User: The target is tubulin polymerization promoting protein from Clupeocephala, possibly a single domain: MLYFSLLTALEEAFRRFAIHGDTRATGKEMHGKNWSKLCKDCGVIDGKSITLTDVDIVFSKVKKKSARNITYDEFKTALAELARKKYKDKTGEERLRN

The starting minibinder is: DENEEEEERNYAGLIRLFIMMLEAEESGDYEKLVEEFKKMVKKVKSPEVERALSAALIAFLRDQGQEELAREFEEYLRERQ

Here is the predicted structure of the unmutated complex.
Amino acid sequence: MLYFSLLTALEEAFRRFAIHGDTRATGKEMHGKNWSKLCKDCGVIDGKSITLTDVDIVFSKVKKKSARNITYDEFKTALAELARKKYKDKTGEERLRN
Amino acid sequence: DENEEEEERNYAGLIRLFIMMLEAEESGDYEKLVEEFKKMVKKVKSPEVERALSAALIAFLRDQGQEELAREFEEYLRERQ
């Protein structure tokens, strides 16, 4: 059941990054600057396959058009998008074989 | 303060592990997940955090039906001490 505990801890991690450096933040939504810092801190932006521009695009994709911030559910969707982007880059290399 | 910076690094490690697990689910390559985990955990300074992340990986592998790989990883940890 530690995997279930990891998922619970993920929501806590979201809130901690969401309130970082912003006295007005409630922790319910994450601003783009905090999302970018999170991606840097967790090594998603590695100078190879995923760039700062890529994570900014993903943020814009998952947020509601009229919103500035993302919710926890949108955050999880964004992480899944990044995982697919990293896998797709490997698949793109395999396509070049043909 | 400095304690909060360490806490953020620990949470960043959790998020990184979660992304790696999603990559494994997408690709079906759980062996790569374990190899990348070994690289990541070498940077972790806290033995307690390392143990928690390792336990989470083992639980994930078992939940995904990767019993043999989970057992092999447990043996790896025992040998490292």
């Amino acid at each position: 059941m530690l995997y279930f505990s990891l998922l619970t801890a993920l929501e806590e991690a979201f809130r901690r990054f969401a309130i970082h450096g912003d006295t007005r933040a409630t922790g319910k939504e994450m601003h783009g600057k905090n999302w970018s810092k999170l991606c840097k801190d967790c090594g998603v932006i590695d100078g190879k396959s995923i760039t700062l521009t890529d994570v900014d695009i993903v943020f814009s994709k998952v947020k509601k058009k009229s919103a500035r911030n993302i919710t926890y559910d949108e955050f999880k969707t964004a992480l899944a998008e990044l995982a697919r982007k990293k896998y797709k880059d490997k698949t793109g290399e395999e396509r070049l074989r043909n | 303060d400095e304690n909060e910076e360490e806490e953020e690094r620990n949470y960043a490690g959790l998020i990184r592990l979660f992304i790696m697990m999603l990559e494994a689910e997408e690709s079906g390559d759980y062996e790569k997940l374990v190899e990348e985990f070994k690289k990541m955990v070498k940077k972790v300074k806290s033995p307690e955090v390392e143990r928690a992340l390792s336990a989470a990986l083992i639980a994930f592998l078992r939940d995904q039906g990767q019993e043999e790989l989970a057992r092999e990883f447990e043996e790896y940890l025992r040998e490292r001490q």

Where do they meet?

Advisor: The binder's first helix lies along a mostly helical target surface, where hydrophobic Leu10, Phe17, Leu38 and Leu79 are flanked by charged Arg16, Asp41 and Lys86. Its third helix meets the target's N-terminus. All structures and binding outcomes here are computed predictions, not measurements.

User: Good or bad for binding: Ala55→His with Asp63→Val in the binder?

Advisor: Neither, as predicted. In helix 3, His55 rests against target Leu2, which alanine only grazes, while position 63 makes no lasting contact either way.

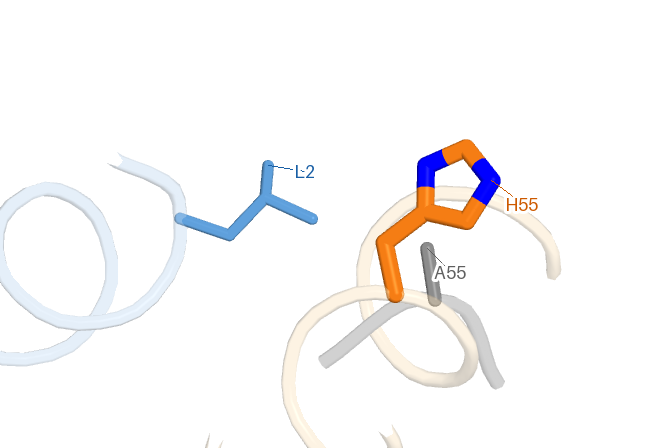
Ala55→His beside Leu2, with the old side chain gray, the new one orange and target residues blue. Dashes in these pictures mark polar contacts in a single prediction; the description keeps to bonds found in a majority of the models.

User: What would you anticipate from Glu7→Arg with Tyr11→Val?

Advisor: A predicted decline. Both sit in helix 1. A salt bridge to target Arg16 becomes a pairing of like charges, and the smaller Val11 touches target Ala13 and Phe17 but loses tyrosine's hold on Glu12 and Arg16.

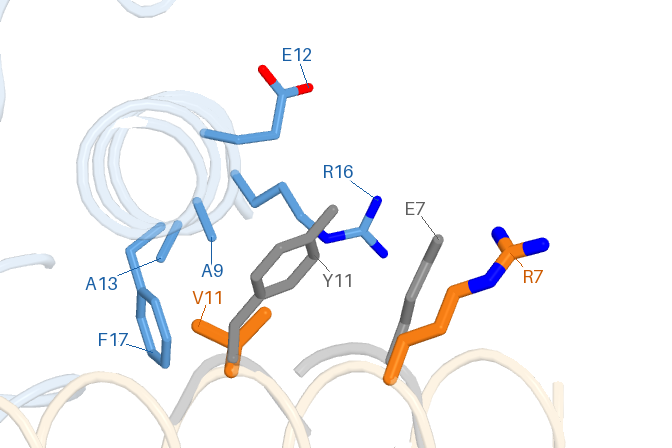
Tyr11→Val and Glu7→Arg near target Glu12, Ala13, Arg16 and Phe17.

User: Where does the Ala55→Gly variant stand against the running best?

Advisor: Level in predicted binding. Both residues merely brush target Leu2, so the methyl group seems dispensable.

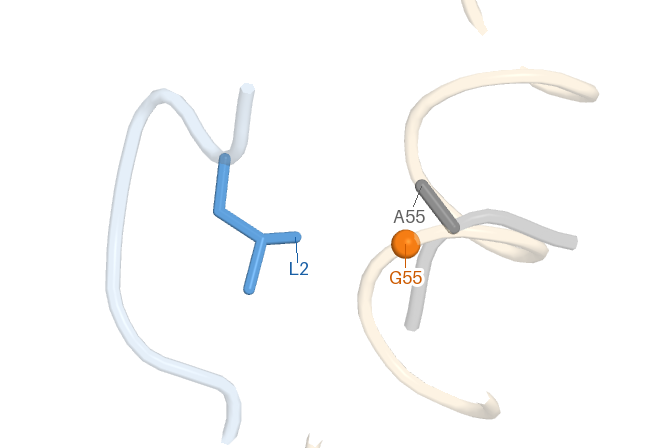
Ala55→Gly beside target Leu2.

User: Is Ala55→Gly with Arg80→Leu good or bad?

Advisor: Neither, the predictions say. Gly55 still skims target Leu2, and binder position 80, in helix 4, stays off the interface.

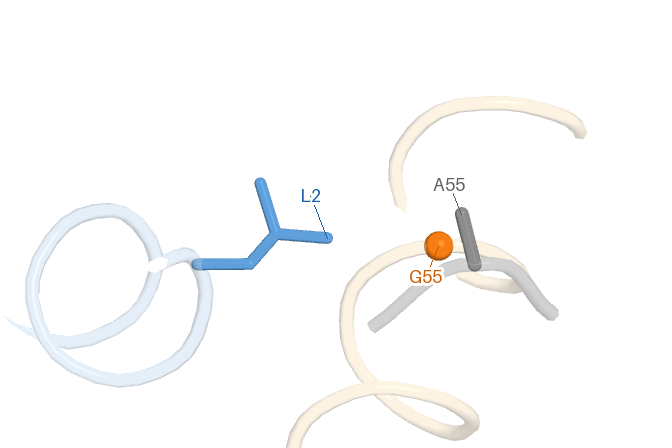
Ala55→Gly next to target Leu2.

User: What should I expect from Glu4→Asp with Ile15→Tyr?

Advisor: A large predicted decline, with no reliable binding arrangement. Glu4 has no stable contact, but Ile15 nestles among target Ala13, Phe17, Leu38, Cys42 and Leu79. Tyrosine may be too bulky there, though the substitutions aren't separated.

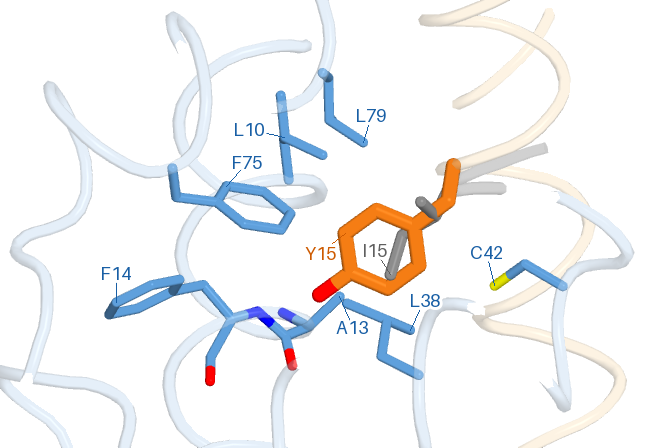
Ile15→Tyr among target Leu10, Ala13, Leu38, Cys42 and Leu79.

User: Where does Ile15→Trp with Phe60→Met stand?

Advisor: Far behind in predicted binding, and the complex cannot be modelled confidently. Replacing Phe60 removes a ring that lies against target Tyr3, but two large aromatics at 15 faring alike suggest a cramped pocket.

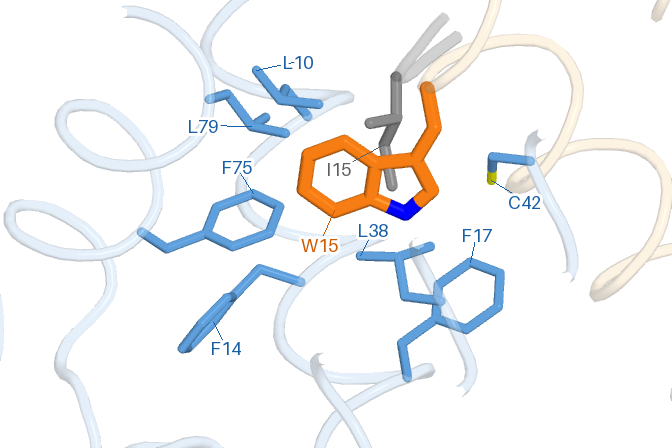
Ile15→Trp among target Leu10, Phe17, Leu38, Cys42 and Leu79.

User: Good or bad: Glu7→His with Ser27→Pro?

Advisor: Bad for predicted binding. His7 keeps a hydrogen bond to target Arg16. Pro27 loses serine's contact with target Tyr87, and neighbouring Glu26 lets go of Arg84 and Tyr87, so proline may distort this end of helix 1.

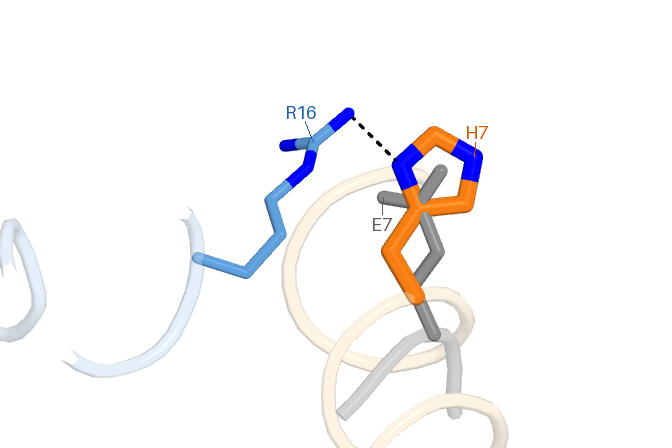
Glu7→His beside target Arg16.

User: What would you anticipate from Glu7→Arg alone?

Advisor: Essentially no predicted change, although like charges replace the salt bridge to target Arg16. That bridge appears expendable, which points to Tyr11→Val in the earlier pair's decline.

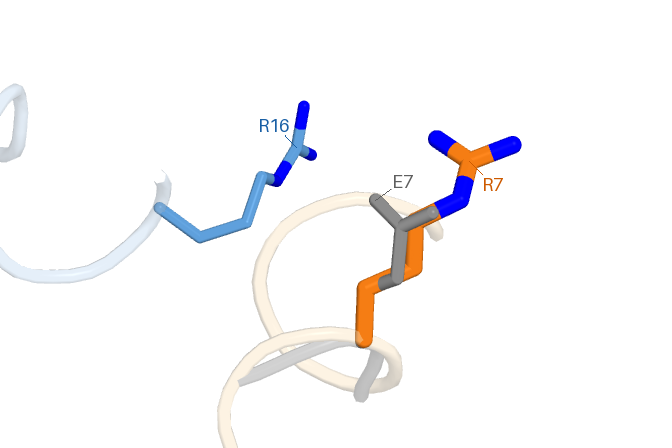
Glu7→Arg beside target Arg16.

User: How does Glu7→Gln with Asn10→Tyr compare?

Advisor: Level, by prediction. Gln7 hardly reaches target Arg16, and Tyr10 adds only a glancing contact with Ala9. Binder Glu8 also loses its links to target His20 and Lys37, without evident cost.

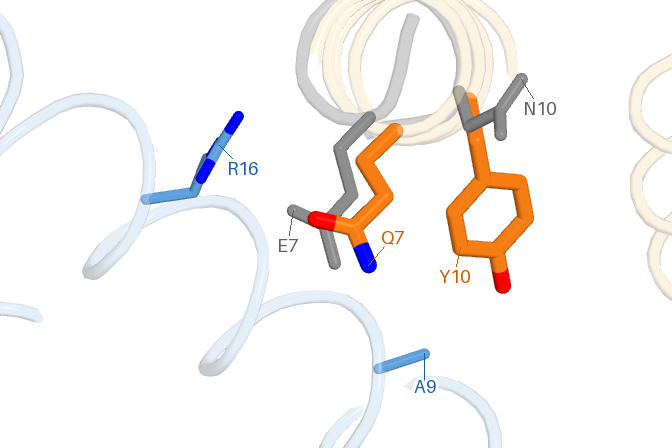
Glu7→Gln and Asn10→Tyr near target Arg16 and Ala9.

User: Is Arg16→Lys with Phe18→Leu in the binder good or bad?

Advisor: Bad, according to the prediction. Lys16 keeps arginine's contact with target Cys42. Phe18 spans target Leu7, Leu10 and Leu79, whereas leucine reaches only Leu10. Lost hydrophobic coverage is the likelier cause.

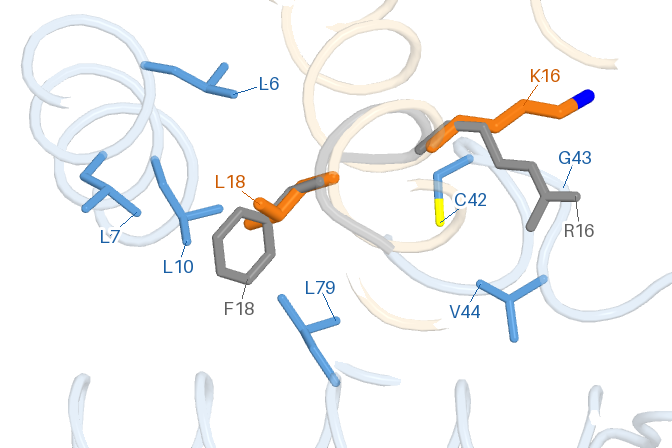
Phe18→Leu and Arg16→Lys near target Leu7, Leu10, Cys42 and Leu79.

User: What do you expect of Glu23→Leu with Lys32→Gln?

Advisor: Essentially unchanged predicted binding. Position 23 shifts from target Ala83 and Lys86 to Lys86 and Tyr87. Gln32, in helix 2, removes a like charge near target Lys90, with no visible benefit.

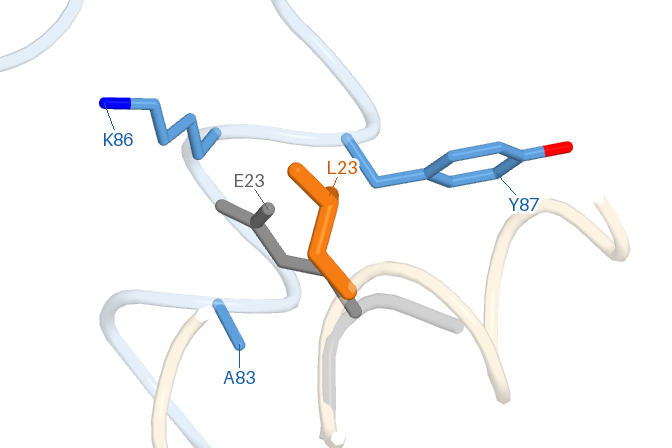
Glu23→Leu near target Ala83, Lys86 and Tyr87.

User: Where does the Ile19→Tyr variant stand?

Advisor: Far ahead in predicted binding, and it becomes the running best. Isoleucine touches only target Leu79, while tyrosine also reaches Val44, Leu82 and Ala83. The ring seems to fill vacant hydrophobic space, outweighing Glu8's lost contacts with target His20 and Lys37.

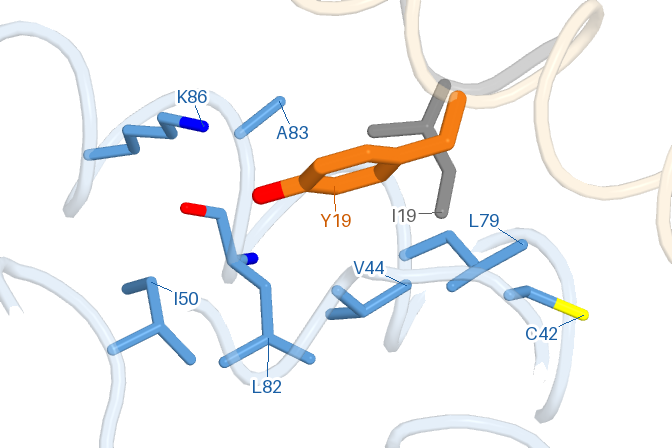
Ile19→Tyr among target Val44, Leu79, Leu82 and Ala83.

User: Good or bad: Leu14→Val with Glu50→Gly?

Advisor: Good for predicted binding, so both carry forward. Val14 keeps leucine's contacts with target Ala9 and Leu10 and adds Ala13, perhaps fitting more snugly. Position 50, in helix 3, is off the interface, but its contribution can't be excluded.

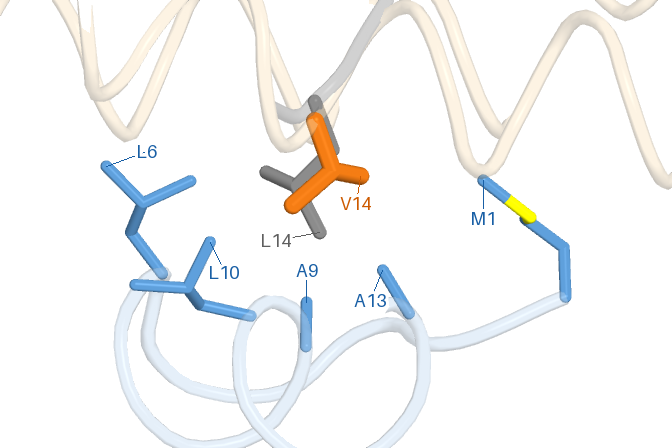
Leu14→Val against target Ala9, Leu10 and Ala13.

User: What would you anticipate from Ala12→Tyr with Glu48→His?

Advisor: A predicted decline. Ala12 touches target Phe17; tyrosine adds Cys42 and a hydrogen bond to Asp41, while position 48 stays clear. Binder Tyr11 loses a hydrogen bond it now makes to target Arg16, but the contacts don't clearly explain the drop.

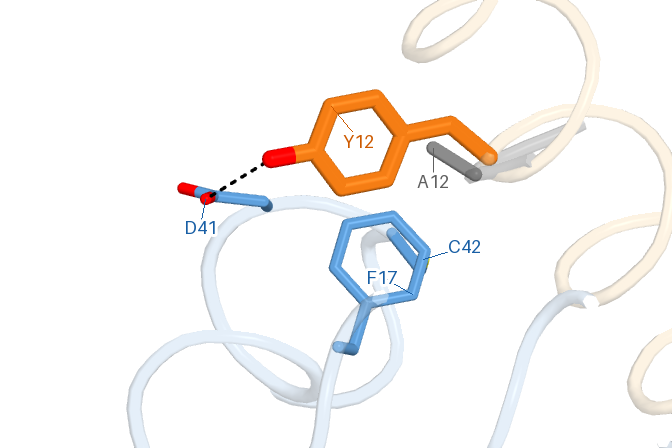
Ala12→Tyr near target Phe17, Asp41 and Cys42.

User: How does Tyr11→Glu with Glu26→Trp compare?

Advisor: Behind the running best in predicted binding. Glu11 forms a salt bridge with target Arg16 but gives up the ring and its contact with Glu12. Trp26 keeps glutamate's target neighbours, Ala83, Arg84 and Tyr87.

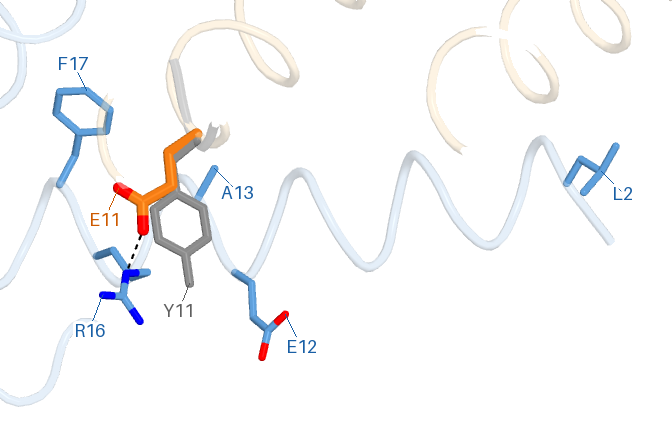
Tyr11→Glu near target Glu12, Ala13, Arg16 and Phe17.

User: Is Glu26→Trp alone good or bad?

Advisor: Neither, in the prediction, and its target neighbours are unchanged. That implicates Tyr11→Glu in the previous variant: a salt bridge apparently cannot replace the ring's broad packing.

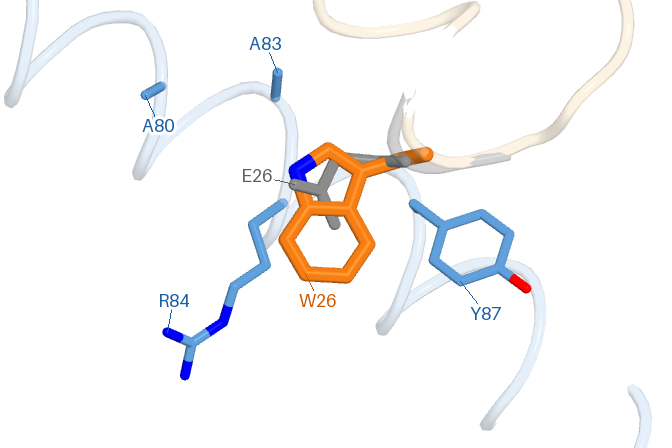
Glu26→Trp near target Ala83, Arg84 and Tyr87.

User: What should I expect from Leu22→Asn with Glu23→Gln?

Advisor: Weaker predicted binding. Polar Asn22 keeps target Ala80 but loses Leu79, as does binder Tyr19. Gln23 drops the salt bridge glutamate now makes with target Lys86. Either could matter, though leucine's earlier tolerance at 23 casts suspicion on Asn22.

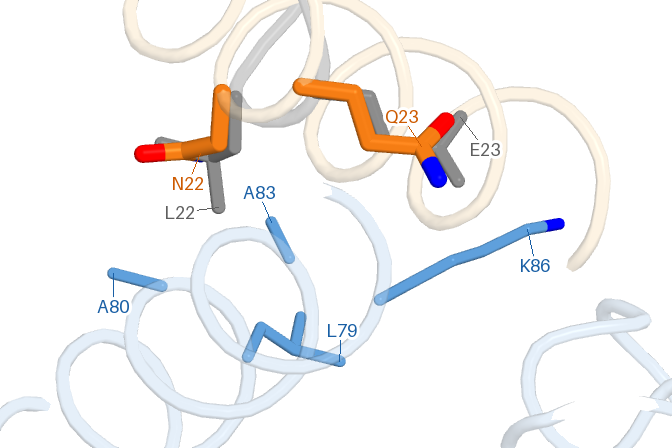
Leu22→Asn and Glu23→Gln near target Leu79, Ala80, Ala83 and Lys86.

User: Where does Glu8→His with Asp63→Asn stand?

Advisor: Ahead in predicted binding, making it the running best. Glu8, by now hydrogen-bonded to target His20 again, gives way to a ring that lies against Phe17 and hydrogen-bonds to Asp41. Histidine plausibly suits that acidic neighbour better. Position 63 makes no lasting contact, though the two aren't separated.

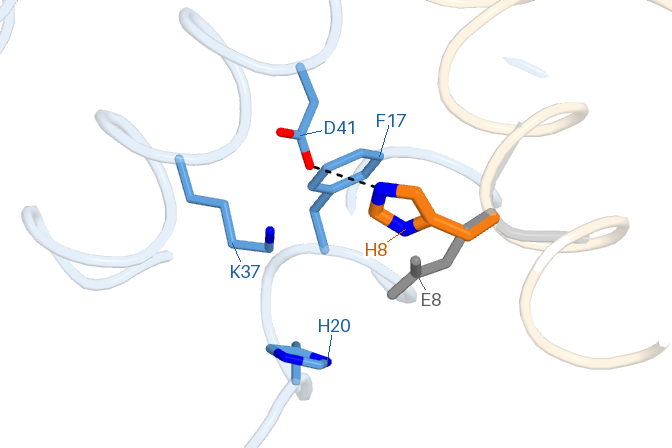
Glu8→His near target Phe17, His20, Lys37 and Asp41.

User: Good or bad: Ile15→Val with Phe18→Tyr?

Advisor: Neither, as predicted, so the running best stays. Val15 keeps target Leu38 and Cys42 but loses Leu10, Ala13, Phe17 and Phe75. Tyr18 loses Lys76 yet still spans Leu7, Leu10 and Leu79. The contacts don't explain why those losses cost so little.

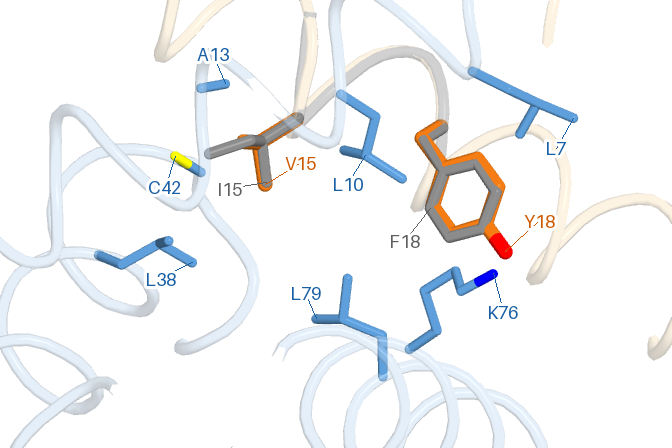
Ile15→Val and Phe18→Tyr near target Leu7, Leu10, Leu38, Cys42 and Leu79.

User: Which design is best overall?

Advisor: The one carrying Glu8→His, Leu14→Val, Ile19→Tyr, Glu50→Gly and Asp63→Asn. It has a confidently modelled interface and is predicted to bind far better than the start: DENEEEEHRNYAGVIRLFYMMLEAEESGDYEKLVEEFKKMVKKVKSPEVGRALSAALIAFLRNQGQEELAREFEEYLRERQ

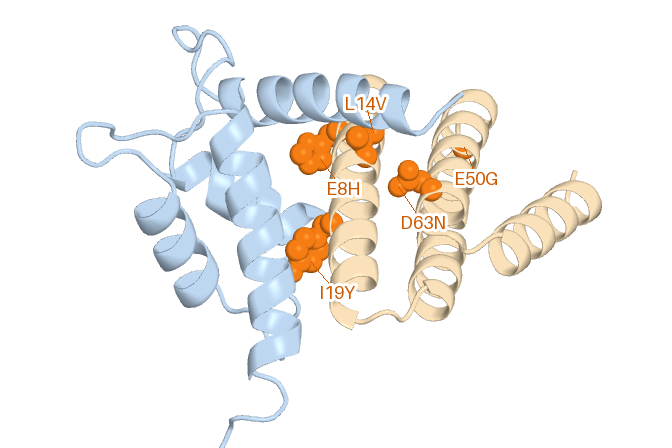
The final complex, target pale blue and binder pale orange, with side chains that differ from the start as orange spheres.

User: What does this target want from a binder?

Advisor: The predictions favor a hydrophobic face on helix 1, sized to each pocket. The clearest gain is tyrosine at binder position 19, reaching target Val44, Leu79, Leu82 and Ala83. Evidence from paired substitutions favors aromatic rings at 11 and 18, isoleucine or valine at 15, valine at 14, leucine at 22, and histidine at 8 beside target Phe17 and Asp41. Helix 3 covers the target's N-terminus through Ala56, Ala59 and Phe60.

Binder positions 7, 26 and 55 look tolerant, and salt bridges seem secondary to packing. The predictions argue most strongly against large aromatics at 15, and more tentatively against losing the rings at 11 or 18, tyrosine at 12, a polar residue at 22 and proline at 27.